The target was the Holliday junction branch migration complex subunit RuvA from Bifidobacterium animalis subsp. lactis.

Target sequence: MIGMLKGRVESVDTSNAVVDVHGVGFELRMPSNDLTAMHMGQDVKIYTSMSVSQDAITLFGFLDARSKRMFLQLQKVSGVGPKVALSLLSTLAPDDLAQAIHDGDDKALSRAPGLGRKGAQKIILELKGSIDVDKIETGEPTSTQRIPTDKGVEQVVEGLMSLGWKQADAQQAVDSVISSSGIALPLEEGNVPTVLRLALTSLDRGR

Starting minibinder sequence: DIDLTEKMDATFKGDKYTIILKFQQDKKGKSTLNVRVFAFTDSDDKEAVEVDALLVAQGAILDFIRKNNIKNAQVDFYIFIHSPEDEKLVNQ

This is the structural model for those sequences.
């Protein structure tokens, strides 16, 4: 759900931007190429990714949804964390990075600070096939596994799970309600409470 | 192969929030924290509520990470905005 921030640039330096969103300054760690394209006072739309450690919550920011998607894909490779992924996107634009992976160009990848030749070869090996088979890729900020194709349906299922129902039971109840009610998909936000109520009633009866 | 879930409640600017945190670690050592924030509000300003939900969740996320000795995680963050009367459907 939160994959993007809209606000005004308050500051830009070599590794960070601060964006004002409703009076709150969000510090975003961004690729150097994106930072050089930003100006103080500019209204911007930034795609975001959040990570956490014991010391801090870190927001990573991208001017382009493709950059965010590549950032996430890179981290699926063992030994590649957010730091290395950001370094790669600071070294190569998303299209150039995708091309280098496709072509097996480990020299291009290893120019990124923090990534050696061996790590570059690993990225190429693990991602070459994944990039070729991504039929669901549409430029959206996350993979289909993490963001369901129907955000409204996921919202209902997770609401049911927070009430104590198992994921499988919640999913089945939601699917049954949608099938029997004829409510249109993708599930609009206005229908989320209705589907939630009907699915909960079904689960209570089906004990 | 660690799987932890916690539910927290908060009030912020007169609105109620329920935060559900689910931590998973796979066999490769990759850690994901799924954070679901349910905001119960009459506000029509969805963007302001989303910013407030992020602020509310920040403390909950850090407390959860520290309490469970989690070193790091990629956060998948979701915000659901509901009217106050829907709270009993979500929180039971």
């Amino acid at each position: 759900m939160i994959g993007m921030l809209k606000g005004r640039v308050e500051s830009v330096d070599t590794s960070n931007a601060v964006v004002d969103v409703h009076g709150v300054g969000f510090e975003l760690r961004m690729p150097s190429n994106d930072l050089t394209a930003m100006h103080m006072g500019q209204d911007v739309k930034i795609y975001t990714s959040m990570s956490v450690s014991q010391d801090a919550i870190t927001l990573f920011g991208f001017l382009d949804a493709r950059s965010k998607r590549m950032f996430l894909q890179l981290q699926k490779v063992s030994g590649v964390g957010p730091k290395v992924a950001l370094s790669l996107l600071s070294t190569l634009a998303p299209d150039d990075l995708a091309q280098a992976i496709h072509d097996g160009d480990d020299k291009a990848l290893s120019r990124a600070p923090g990534l050696g030749r061996k790590g570059a070869q690993k990225i190429i090996l693990e991602l070459k096939g994944s990039i070729d088979v991504d039929k669901i890729e549409t430029g959206e900020p996350t993979s289909t596994q993490r963001i369901p194709t129907d955000k409204g349906v996921e919202q209902v299922v997770e609401g049911l799970m927070s009430l104590g129902w198992k994921q499988a039971d919640a999913q089945q109840a939601v699917d049954s309600v949608i099938s029997s009610s004829g409510i249109a998909l993708p599930l609009e936000e206005g229908n989320v409470p209705t589907v939630l109520r009907l699915a909960l009633t079904s689960l209570d009866r089906g004990r | 192969d660690i799987d932890l879930t916690e539910k927290m409640d908060a009030t912020f600017k007169g609105d109620k929030y329920t935060i559900i945190l689910k931590f998973q670690q796979d066999k490769k050592g990759k850690s994901t924290l799924n954070v679901r924030v349910f905001a119960f509000t009459d506000s029509d300003d969805k963007e302001a509520v989303e910013v407030d939900a992020l602020l509310v969740a920040q403390g909950a996320i850090l407390d959860f990470i520290r309490k469970n000795n989690i070193k790091n995680a990629q956060v998948d963050f979701y915000i659901f905005i509901h009217s106050p009367e829907d709270e009993k459907l979500v929180n039971q």

All structures and outcomes described here were computational predictions rather than laboratory measurements.

The first variant carried Leu54→Met in the binder's helix, an edit predicted to be neutral. Both side chains lay against target Ile2 and Phe26, suggesting that this nonpolar patch accepted either shape. The starting design remained the running best.

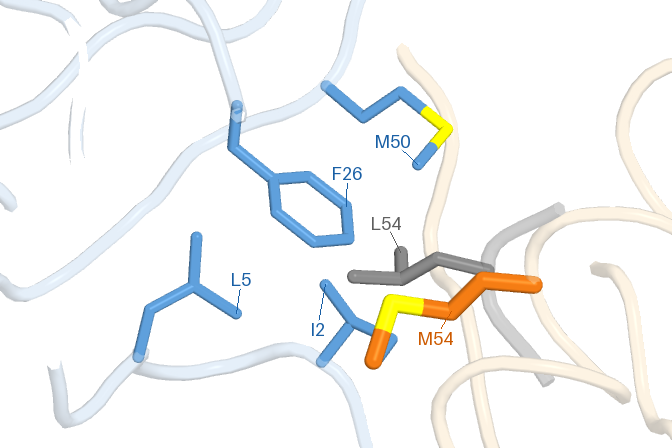
Leu54→Met near target Ile2 and Phe26, with the old side chain gray, the new one orange and target residues blue. Only one of the repeated predictions is pictured each time, with dashes for its possible hydrogen bonds; the text goes by what most predictions agree on, which may be fewer bonds.

Arg66→Thr, further along the helix, also scored level with the running best and was set aside. Arginine's hydrogen bond to the backbone of target Gln54 disappeared, but the binder shifted and its Glu50 formed a salt bridge with target Lys166, perhaps compensating.

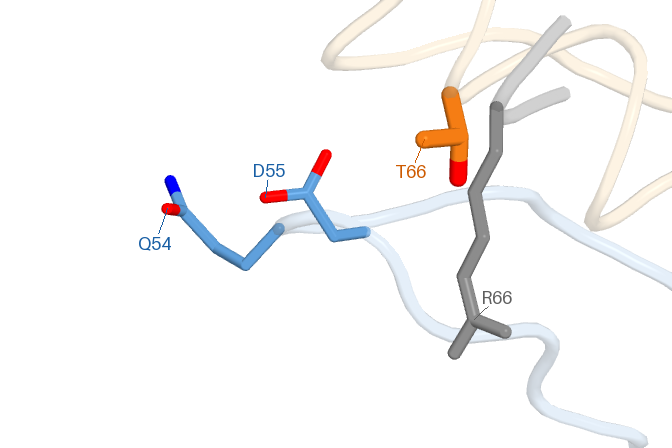
Arg66→Thr beside target Gln54 and Asp55.

A variant combining helix edits Glu47→Leu and Ala48→Asp with Gln74→Ile in the fourth strand underperformed in silico. Both new helix residues touched target His22, but the glutamate's hydrogen bond to it was gone. Isoleucine met target Leu72 and Gln75, whereas glutamine had hydrogen-bonded to target Ser49 and the Met50 backbone. Losing these bonds may have mattered, although no edit was isolated.

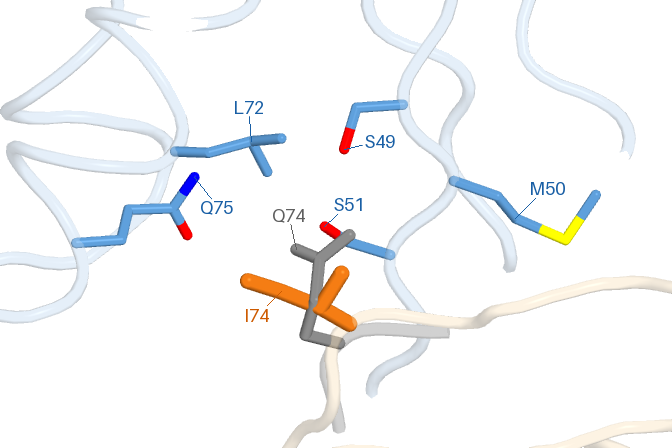
Gln74→Ile among target Ser49, Met50, Leu72 and Gln75.

With Ile20→His, Leu62→Val and Ala73→Glu, predicted binding was far weaker. Originally, Ile20 in the binder's second strand had touched target Ser162, helical Leu62 had covered target Ala56 and Ile57, and Ala73 had paired backbones with target Val52. The variant could not be placed reliably, so reduced nonpolar packing or disturbed strand pairing remained conjectures.

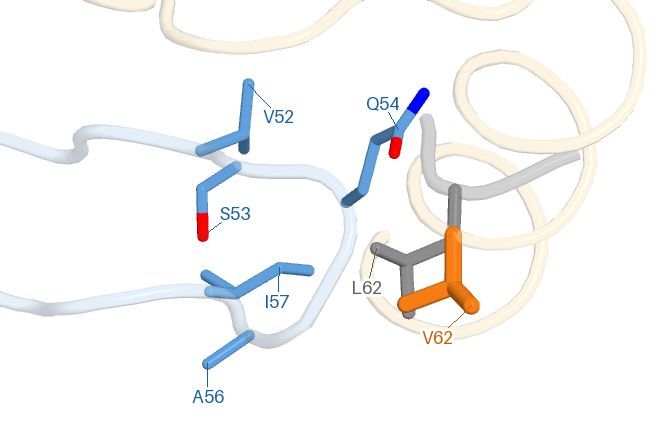
Leu62→Val near target Ala56 and Ile57.

The combination of Glu47→Gln, Arg66→Leu and Tyr78→Trp scored below the running best. Glutamine kept the hydrogen bond to target His22 and added one to the target's Lys6 backbone, while tryptophan, like tyrosine, rested on target Met1. Leucine could not hydrogen-bond to target Gln54, but threonine had lost that bond without penalty. A shift separating binder Ile61 and Leu62 from target Val52 and Ala56, respectively, may have mattered more.

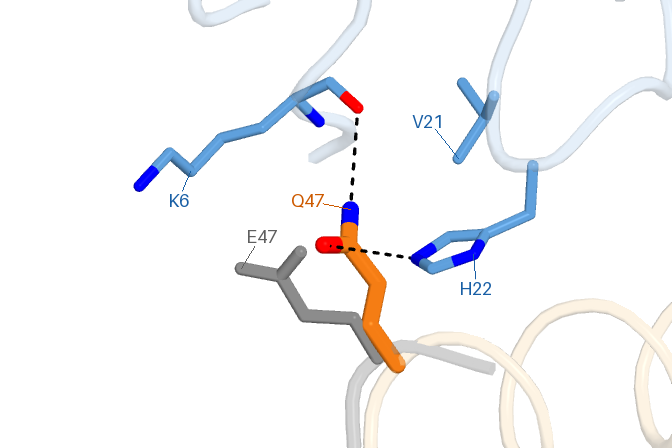
Glu47→Gln beside target Lys6, Val21 and His22.

Together, Gln74→Phe and Ile81→Tyr in the fourth strand were predicted to be neutral and were not retained. Phenylalanine exchanged the hydrogen bonds to target Ser49 and Met50 for contact with target Gln75, and tyrosine grazed target Pro193 where isoleucine had no stable partner. The glutamine's bonds therefore appeared dispensable in this setting.

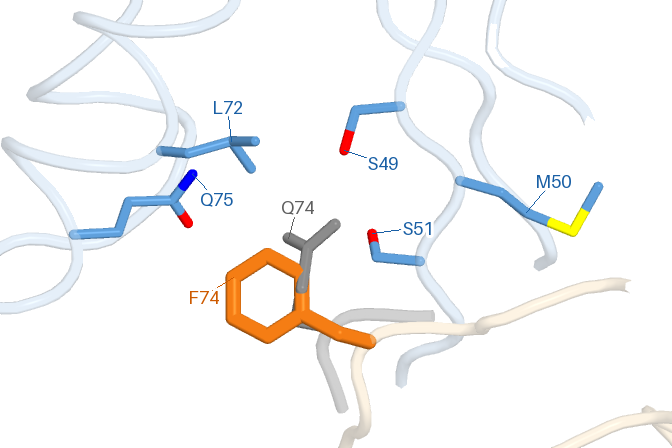
Gln74→Phe near target Ser49, Met50 and Gln75.

The single helix edit Ile61→Leu was predicted to be deleterious. Isoleucine had contacted target Val52 and Ile57, whereas leucine reached only Ile57. The binder moved, and its neighboring Gln58 and Leu62 also lost contacts. Because the two isomers are similarly hydrophobic, side-chain branching probably determined the fit.

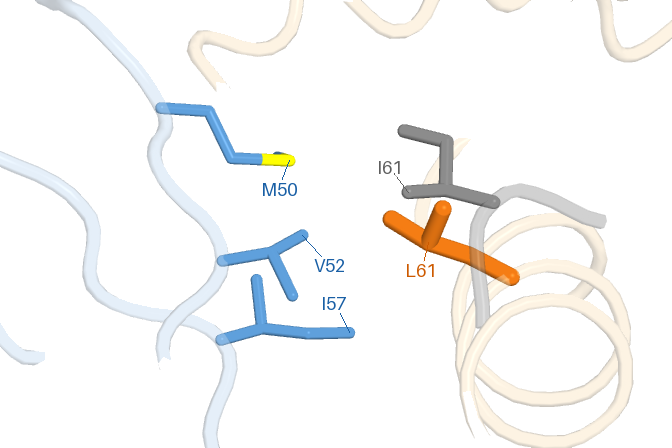
Ile61→Leu against target Met50, Val52 and Ile57.

Asn72→Leu, in the fourth strand, left predicted binding essentially unchanged and was not adopted. Asparagine had rested against target Ser53, while leucine only brushed target Val52, Ser53 and Pro82, apparently finding little opportunity to bury its nonpolar surface.

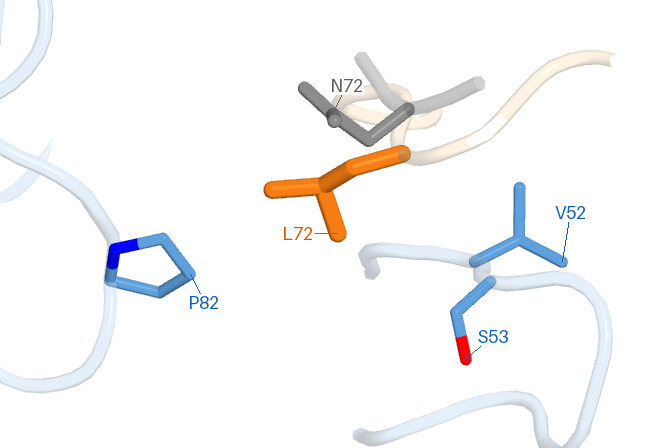
Asn72→Leu near target Val52, Ser53 and Pro82.

The variant bearing Leu62→Ser, Ile70→Ser and Ala73→Trp was expected to be a far weaker binder. No dependable arrangement emerged to show what became of leucine's packing against target Ala56 and Ile57, or of the backbone hydrogen bonds from binder positions 70 and 73 to target Gln54 and Val52. Both large losses so far had paired a smaller residue at 62 with a larger one at 73, implicating those positions without separating them.

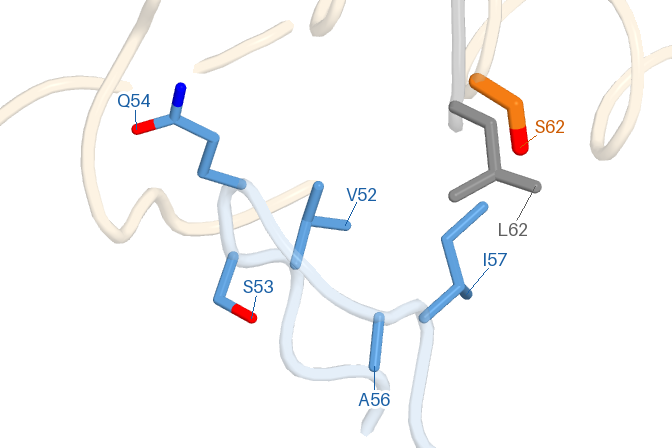
Leu62→Ser near target Ala56 and Ile57.

Lys46→Tyr, Phe77→Tyr and Phe80→Tyr together scored on a par with the running best, which was still the starting design. Helix position 46 remained without a partner. In the fourth strand, position 77 traded packing and backbone pairing with target Ile2 for contact with Met1, and position 80 moved from skimming target Gln155 to lying against Arg197 and Leu200. Gains and losses may have cancelled.

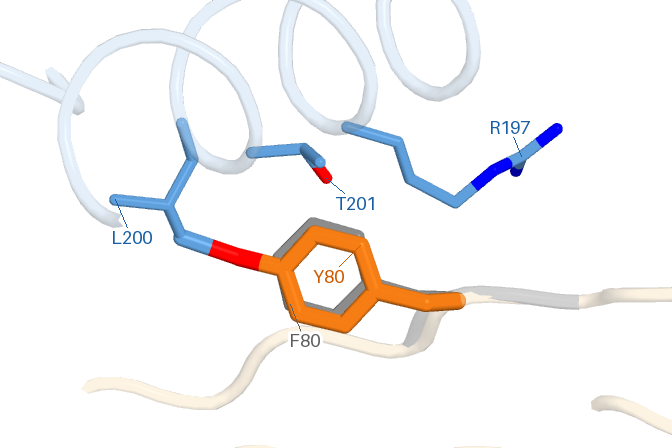
Phe80→Tyr near target Arg197 and Leu200, with the old binder superimposed on the new pose.

A variant with Thr32→Asp, Ile79→Met and Phe80→Lys outperformed the running best in silico and replaced it. Loop position 32 made no lasting contact before or after. As the binder shifted, strand position 79 exchanged packing against target Ile2 for backbone pairing with Met1, and the lysine settled against target Ser162. Binder Arg36 and Phe38 also gained contacts around target Ser162, Gly164 and Lys166. Closer engagement of this region plausibly helped, although no individual edit could be credited.

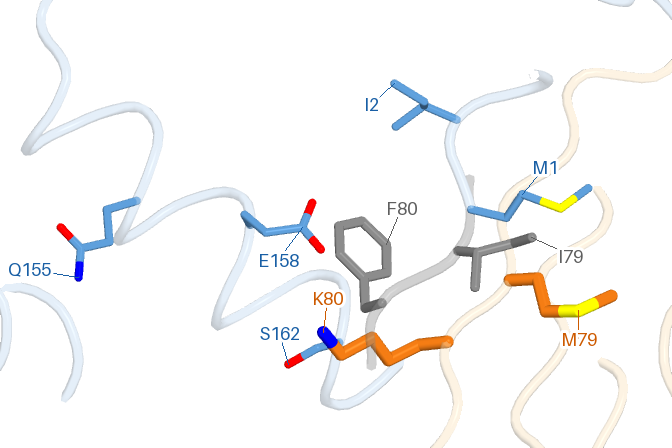
Phe80→Lys and Ile79→Met with target Met1, Ile2, Gln155 and Ser162.

Adding Gln58→Met and Ser83→Asp was predicted to be beneficial, and both were carried forward. Helix position 58 still lay against target Ile57, and loop position 83 still lacked a stable partner, so the contacts did not explain the gain. Methionine may have suited the nonpolar surroundings better than glutamine's amide.

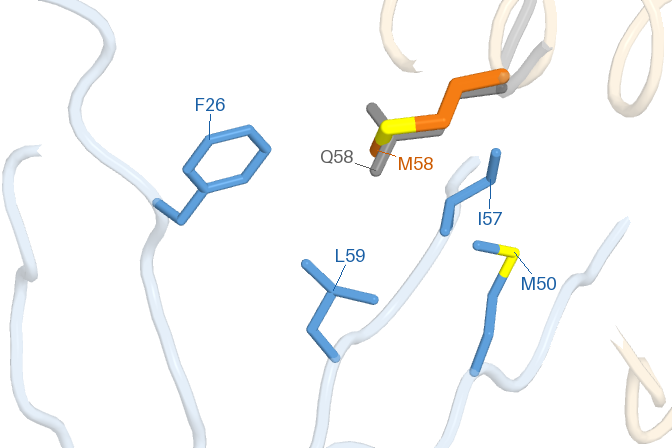
Gln58→Met among target Phe26, Met50, Ile57 and Leu59.

Ile20→Val with Asn72→Gly scored far below the new running best. Neither residue at position 20 engaged the target steadily, and both at 72 only grazed target Val52 and Ser53, leaving no local explanation. Elsewhere, binder Arg36 lost its hold on target Gly164 and Lys166. Glycine's flexibility might have loosened the fourth strand, or valine might have altered the binder's internal packing.

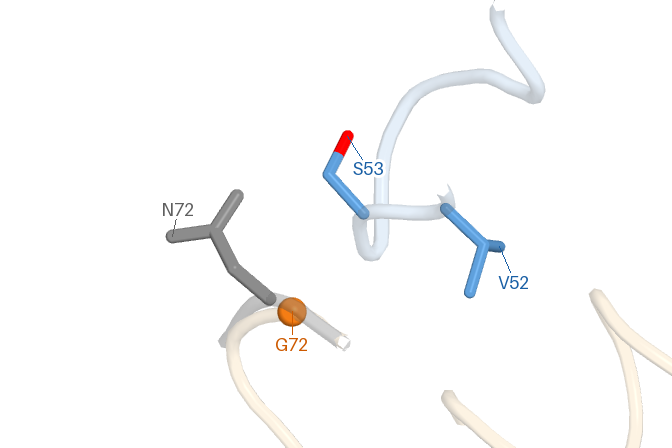
Asn72→Gly beside target Val52 and Ser53.

With Asn91→Asp, in the binder's C-terminal loop, predicted binding was slightly stronger, and the edit was kept. Backbone pairing with target Leu163 and contact with Trp165 persisted, while a hydrogen bond to target Arg207 became a salt bridge. Repulsion from nearby target Asp204 may have limited the benefit.

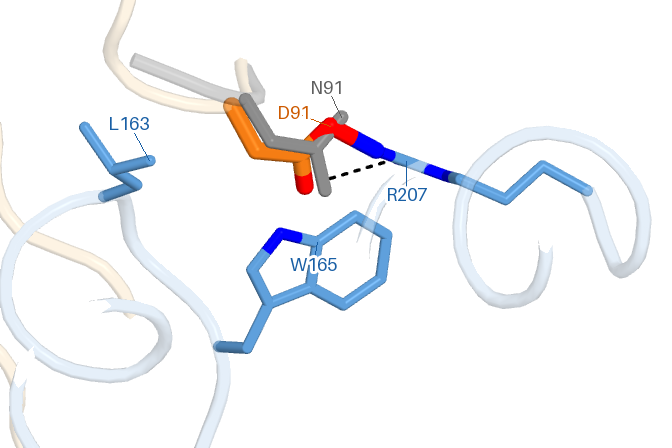
Asn91→Asp with target Leu163, Trp165 and Arg207.

The best design overall combined Thr32→Asp, Gln58→Met, Ile79→Met, Phe80→Lys, Ser83→Asp and Asn91→Asp. Its interface was confidently modelled, and it was expected to be a far stronger binder than the starting design.

Final sequence: DIDLTEKMDATFKGDKYTIILKFQQDKKGKSDLNVRVFAFTDSDDKEAVEVDALLVAMGAILDFIRKNNIKNAQVDFYMKIHDPEDEKLVDQ

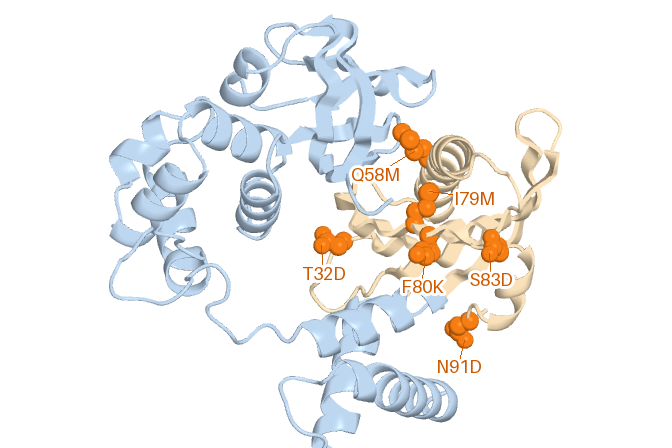
The final complex, with the target pale blue, the binder pale orange and side chains differing from the start as orange spheres.

Taken together, the predictions favored a nonpolar helix face, with binder Val51, Leu54 and Leu55 around target Phe26, and binder Met58, Ile61, Leu62 and Ile65 over the patch formed by target Val52 and Ile57. Position 54 tolerated methionine, whereas position 61 preferred isoleucine to leucine. Alongside the helix, binder Ala73 and Val75 paired backbones with target Val52 and Met50. A more polar surface, spanning target Glu158 to Lys166, was met by binder Arg36, Phe38, Tyr78, Lys80 and His82, mostly side chains able to both pack and hydrogen-bond, with aspartate at binder position 91 slightly preferred opposite target Arg207.

The predictions disfavored shrinking binder Leu62 while enlarging Ala73, and placing glycine at 72 together with valine at 20, although these cautions rested on combined edits. Added hydrophobic bulk at binder positions 72 and 74 brought no predicted advantage in the variants examined.